The target is a bacterial HicB family antitoxin from a type II toxin-antitoxin system.

Target sequence: MDFYTTVLRKSGDYWVALCLENGLVGQGDTKDEAIRKLKEAIESFEEELEKDSDVYSAPISIKELHEFLTVEGKEPISEEYELRAVHA

Starting minibinder sequence: SIEERLLAFLRQIFKVVGGLDPEEAAESVRELRKNPEFRRLLAEVRAGGDAEEIAERLASLVEARAARPVAPSLLRFGIRYIRAFIRKLQQ

The structures and binding outcomes here are all computed predictions, with no measurements behind them.

## Mutant 1: F9R+P69V

Does F9R+P69V favour or disfavour binding to the target? It is predicted to disfavour binding, so the starting design remains the reference, the best design so far, on which each mutant is built.

In the reference, F9 in binder helix 1 lies against target F45 and Y56. The binder's loop residue P69 rests on target Y14 and makes a backbone hydrogen bond to target Q27. The mutant cannot be placed reliably on the target. A charge beside aromatic rings or a looser loop could be responsible, but the effects cannot be separated.

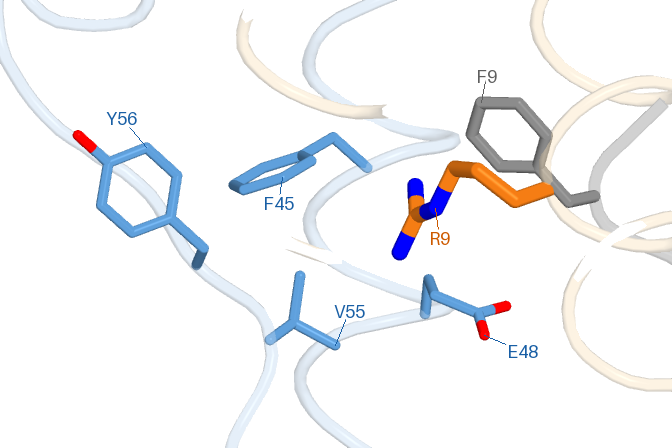
F9R, with the old side chain in gray, the new one in orange and target F45, E48, V55 and Y56 in blue. In every panel, a dashed line is a polar contact in that particular model; the text follows the consensus of the predictions, so the two can differ.

## Mutant 2: F85M

After F85M, does the binder attach better than before? No, it is predicted to attach about as before, and the reference keeps F85.

In binder helix 5, F85 only grazes target E48, D52, V55 and Y56, and methionine finds no lasting partner. The ring apparently contributes little in this design.

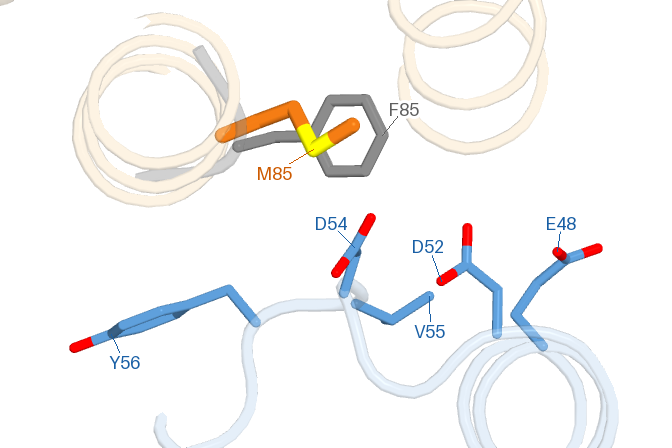
F85M beside target E48, D52, D54, V55 and Y56.

## Mutant 3: Y81Q

Is binding impaired by Y81Q? Yes, predicted binding is impaired, and Y81 stays.

From binder helix 5, Y81 hydrogen-bonds to the backbone of target G23, L24 and V25 while nestling against G23, L24 and Y56. With glutamine, no dependable binding arrangement emerges. Glutamine can form hydrogen bonds too, but it may lack the reach and bulk this site needs.

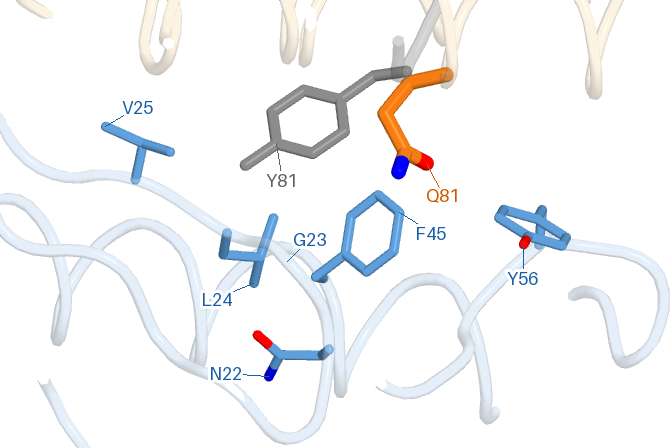
Y81Q among target N22, G23, L24, V25, F45 and Y56.

## Mutant 4: Y81R

Does Y81R favour or disfavour binding? It does neither in the prediction, and the reference is unchanged.

Arginine keeps the hydrogen bond to the backbone of target G23 but gives up tyrosine's other contacts. Binder Q12, I13 and V16 leave target F45, while binder K15, V16 and A71 pick up target S44, V25 and S11, respectively. Being longer than glutamine may let arginine reach the backbone, and the new contacts may offset the losses.

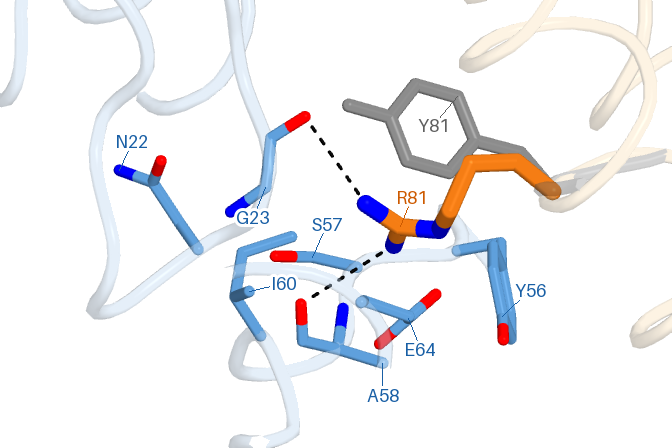
Y81R, with the old binder overlaid on the new pose, near target N22, G23, Y56 and E64.

## Mutant 5: V70S

With V70S, does the binder attach better? No, modelled attachment is much the same, so V70 is retained.

Valine in this binder loop only brushes target Q27, and serine only brushes target Y14. Binder P69 and A71 lose their backbone hydrogen bonds to target Q27, but binder V17 gains one, and binder S73 bonds to target R9. This looks like an even exchange around a peripheral side chain.

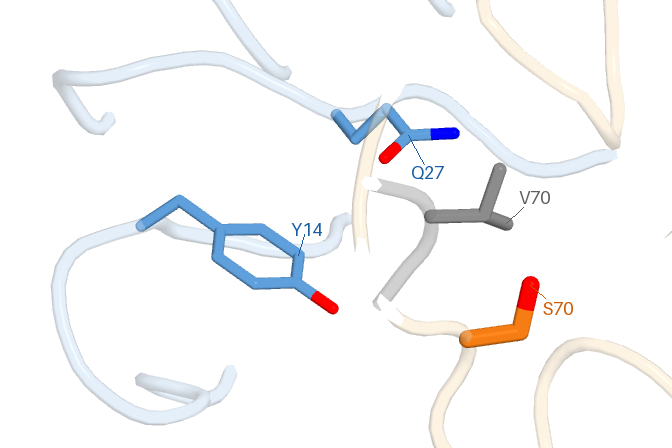
V70S beside target Y14 and Q27.

## Mutant 6: F77Q

Is binding impaired by F77Q? No, it is predicted to be preserved, though the reference keeps F77.

F77, in binder helix 5, covers a hydrophobic patch formed by target L18, V25 and F68. Glutamine touches target L24 instead, while binder P69 loses target Y14 and binder Y81 loses target G23. The contacts do not explain why these losses cost so little.

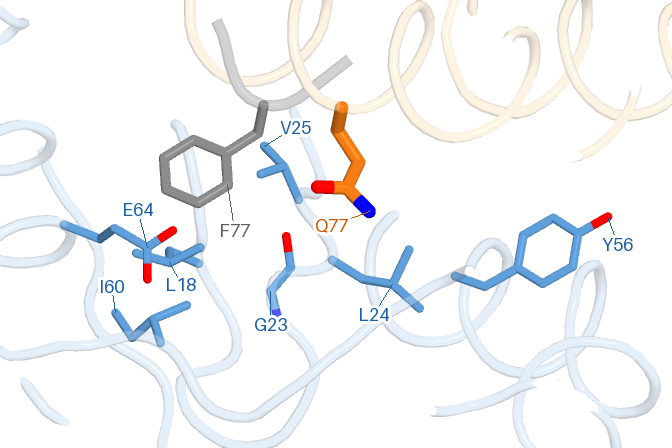
F77Q near target L18, L24, V25 and I60.

## Mutant 7: R80K

Does R80K favour or disfavour binding? It favours predicted binding, and this mutant becomes the reference.

Arginine in binder helix 5 lies along target E64 and forms a salt bridge with it; lysine keeps just the bridge. Nearby, binder Y81 trades target G23 for a hydrogen bond to the N22 backbone and contact with F45, while binder F77 leaves target F68. Since the charge is conserved, the gain may come from the repositioned tyrosine.

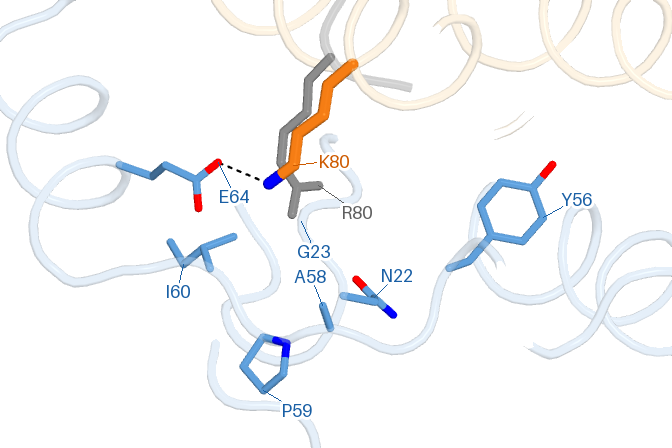
R80K near target N22, G23, Y56 and E64.

## Mutant 8: Q12H

After Q12H, does the binder attach better than before? No, it is expected to attach less well, and the reference keeps Q12.

Q12 in binder helix 1 leans on target F45. Histidine does too, and adds contact with target E48 and a hydrogen bond to target S44. However, binder Y81 loses its hold on target F45. That loss may outweigh the local gains, though the contacts leave the cause uncertain.

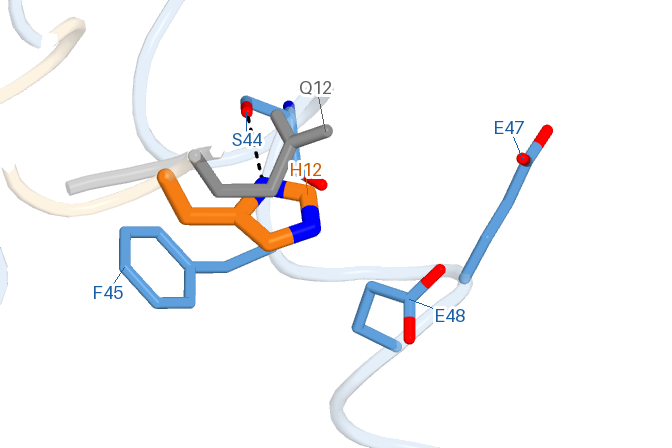
Q12H facing target S44, F45, E47 and E48.

## Mutant 9: R68K+F77Y

Is binding impaired by R68K+F77Y? Yes, computed binding is impaired, and neither replacement is kept.

In the binder loop, R68 lies against target Y14 and forms salt bridges with target D29 and E33. Lysine, lacking arginine's broad, flat guanidinium group, holds only D29. Binder Y77 touches target V25 just as F77 does, while binder R76 loses a salt bridge with target E67. A weakened loop anchor is a plausible cause, but neither replacement is tested alone.

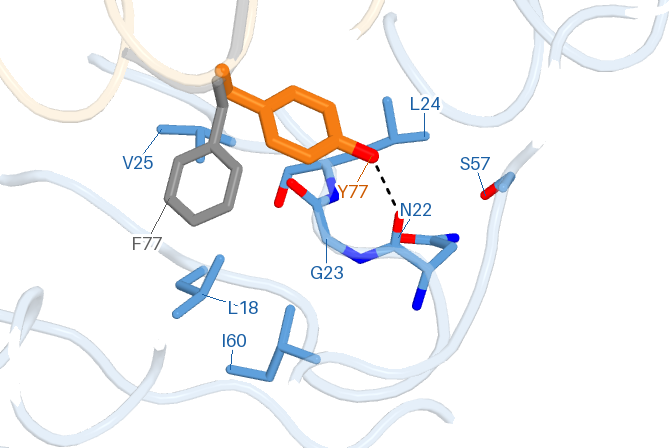
F77Y near target L18, L24, V25 and I60.

## Mutant 10: F9H+V16F

Does F9H+V16F favour or disfavour binding? It is predicted to disfavour binding, and the reference stands.

Both replacements sit in binder helix 1. Histidine keeps no stable contact where F9 meets target F45 and Y56. At position 16, valine touches target A41 and F45, whereas the larger phenylalanine reaches L24 and V25. Binder I13 also leaves target F45. New hydrogen bonds to target S44 and S11 seem not to repay this retreat from the aromatic patch, though either replacement could be to blame.

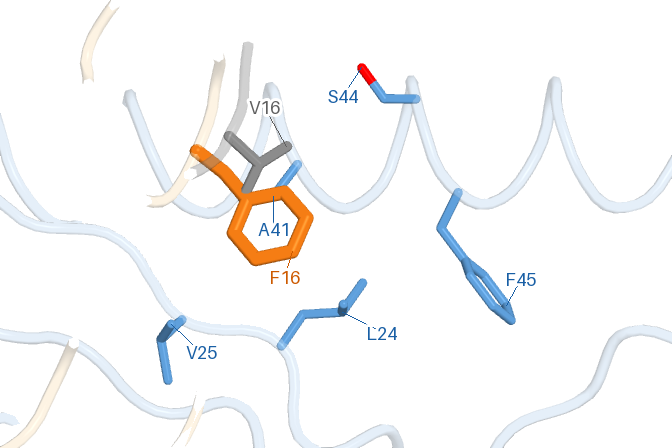
V16F beside target L24, V25, A41, S44 and F45.

## Mutant 11: V16M+V70M

With V16M+V70M, does the binder attach better? No, it attaches less well in the prediction, so both valines stay.

Binder M16 keeps target A41 but exchanges F45 for L24 and V25, and binder F9 loses target F45 as well. In the loop, M70 skims target Q27 much as valine does. The result again suggests that extra bulk at position 16 unsettles helix 1, although no mutant isolates that effect.

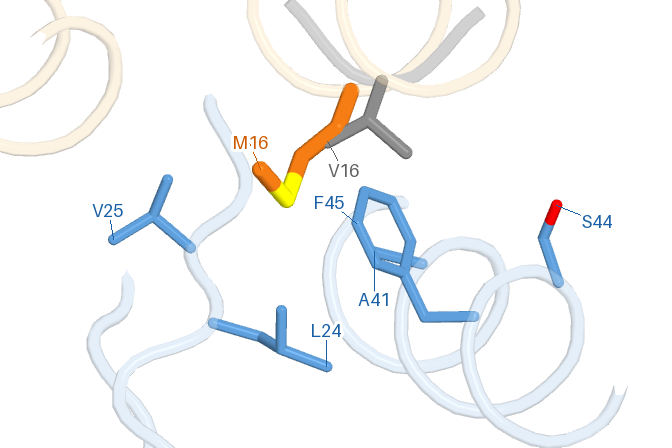
V16M beside target L24, V25, A41, S44 and F45.

## Mutant 12: P69W+K80R

Is binding impaired by P69W+K80R? Yes, predicted binding is severely impaired, and the reference keeps P69 and K80.

Tryptophan still touches target Y14 but lacks proline's backbone hydrogen bond to target Q27. The binder shifts: its R68 loses target Y14 and D29, and its A71 loses target Q27. Binder position 80 swaps the salt bridge with target E64 for a hydrogen bond to the target A58 backbone. Because the starting design holds these loop contacts with R80 present, putting a bulky residue in place of rigid proline is the likelier source of the disruption.

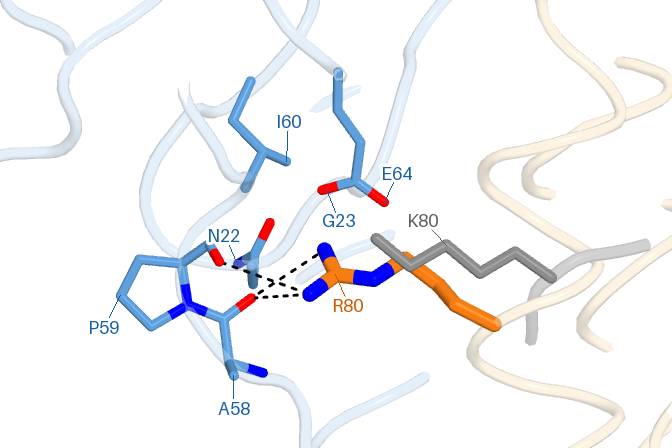
K80R near target A58, P59, I60 and E64.

## Mutant 13: L74V

Does L74V favour or disfavour binding? It is predicted to favour binding strongly, and L74V joins R80K in the reference.

Leucine in binder helix 5 meets the target strand residues V25 and Q27; valine sits against target V16 and V25. Farther away, binder R5 gains a salt bridge with target D54 and binder F9 reaches target V55. The gain comes even though binder R76 loses its bridge to target E67 and approaches the like-charged target R9. The shorter hydrophobic side chain may let the whole binder seat better against the strands.

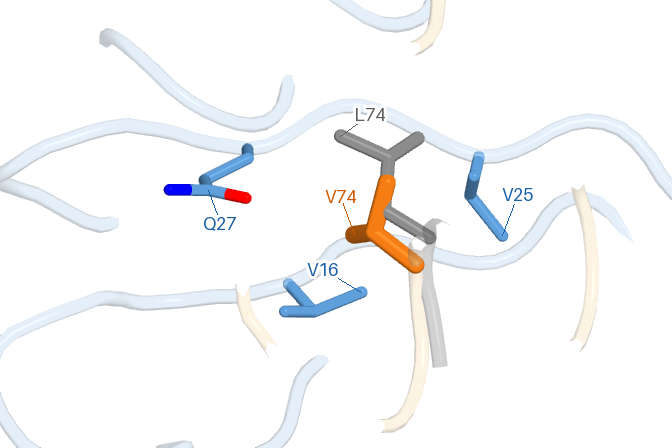
L74V facing target V16, V25 and Q27.

## Mutant 14: Q12H+K80R

After Q12H+K80R, does the binder attach better than before? Yes, it is predicted to attach better. The new reference carries H12 and V74, with position 80 back to arginine.

Histidine keeps glutamine's contacts with target S44, F45 and E48 and adds a hydrogen bond to S44. Arginine gives up lysine's contacts with target Y56, but keeps the E64 salt bridge, lies along that side chain and hydrogen-bonds to the backbone of target A58 and P59. Binder F9 and V16 lose target F45.

With L74 present, the single replacements favour Q12 and K80. The reversal suggests that V74 changes what fits at these positions, or that histidine and arginine help each other.

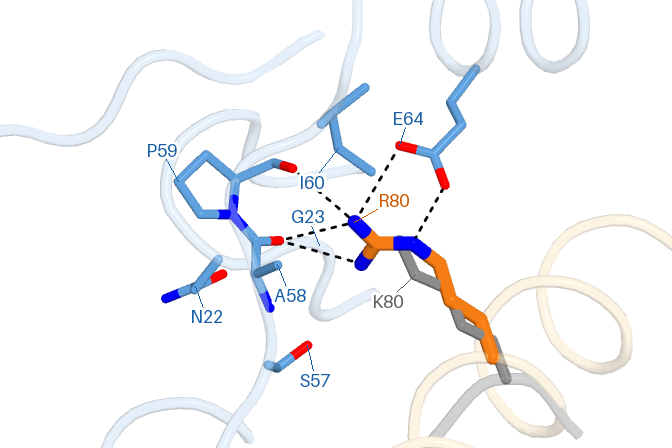
K80R beside target S57, A58, P59, I60 and E64.

## Mutant 15: F85H

Is binding impaired by F85H? Yes, modelled binding is impaired, and F85 stays.

In this reference, F85 in binder helix 5 rests against the target loop at D52, D54 and V55. Histidine instead touches and hydrogen-bonds to target Y56. Binder R5 loses its salt bridge to target D52, and binder F9 loses target V55. A nonpolar side chain seems to suit this spot better, which also fits the earlier tolerance of methionine.

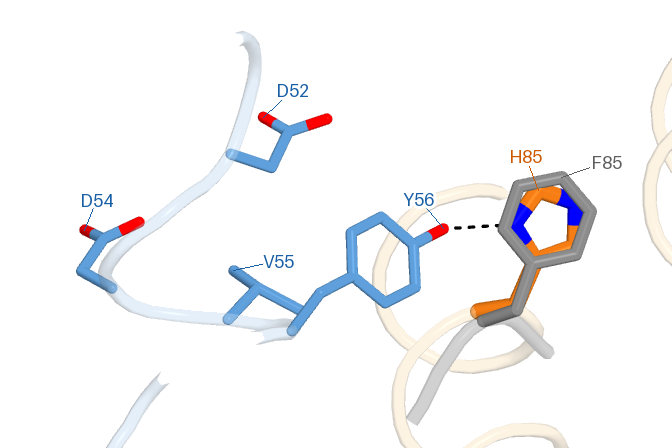
F85H beside target D52, D54, V55 and Y56.

## Mutant 16: R76K

Does R76K favour or disfavour binding? It is predicted to do neither, and the reference keeps R76.

Arginine in binder helix 5 lies against target E67 and hydrogen-bonds to the backbone of target V71. Lysine replaces these contacts with a salt bridge to E67, apparently a fair trade.

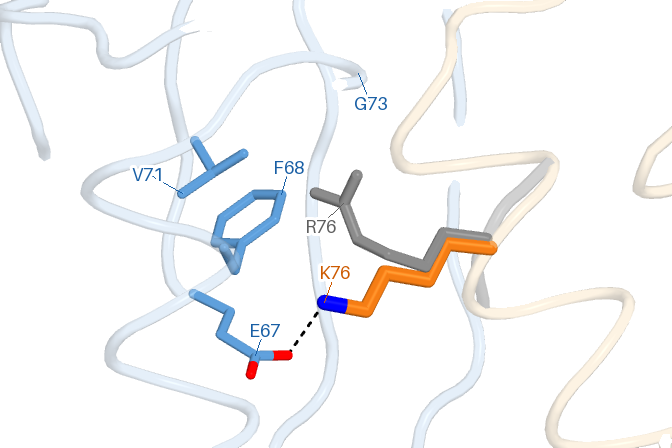
R76K near target E67, F68, V71 and G73.

## What this target wants from a binder

The best design overall is mutant 14, which differs from the start by Q12H+L74V and is predicted to bind far better, with a confidently modelled interface.

Final sequence: SIEERLLAFLRHIFKVVGGLDPEEAAESVRELRKNPEFRRLLAEVRAGGDAEEIAERLASLVEARAARPVAPSVLRFGIRYIRAFIRKLQQ

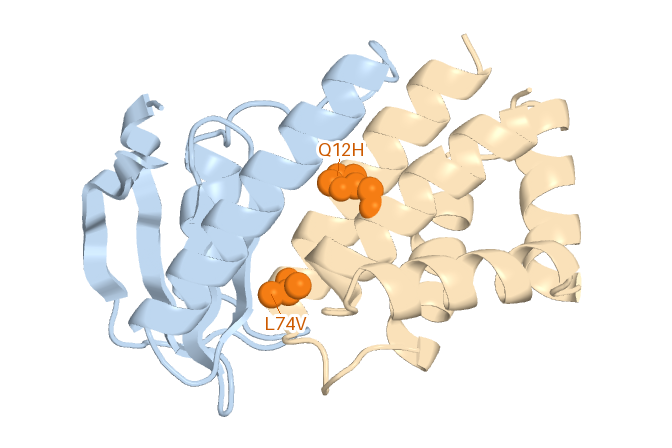
The final complex, with the target in pale blue, the binder in pale orange and the side chains changed by Q12H+L74V as orange spheres.

In binder helix 5, the predictions favour a compact hydrophobic residue at 74, where valine against target V16, V25 and Q27 gives the clearest gain. Position 81 suits a long side chain, with tyrosine or arginine preferred to glutamine, and 85 suits a nonpolar one over histidine. Positive residues at 76 and 80 face target E67 and E64. Either lysine or arginine serves at 76, while the choice at 80 depends on the rest of the binder. F77 covers target L18, V25, I60 and F68, although glutamine is tolerated there in the starting design.

In the binder loop, the predictions favour keeping R68 against target Y14, D29 and E33, along with P69, which joins A71 in backbone hydrogen bonding to target Q27. In helix 1, they favour F9 and a small V16 on the target's hydrophobic surface, and H12 at target S44 when V74 and R80 accompany it. Binder R5 adds salt bridges to target D52 and D54.

The predictions argue against polar or charged residues at binder position 9, extra bulk at 16, and replacing R68 or P69, though each of these warnings rests on paired replacements.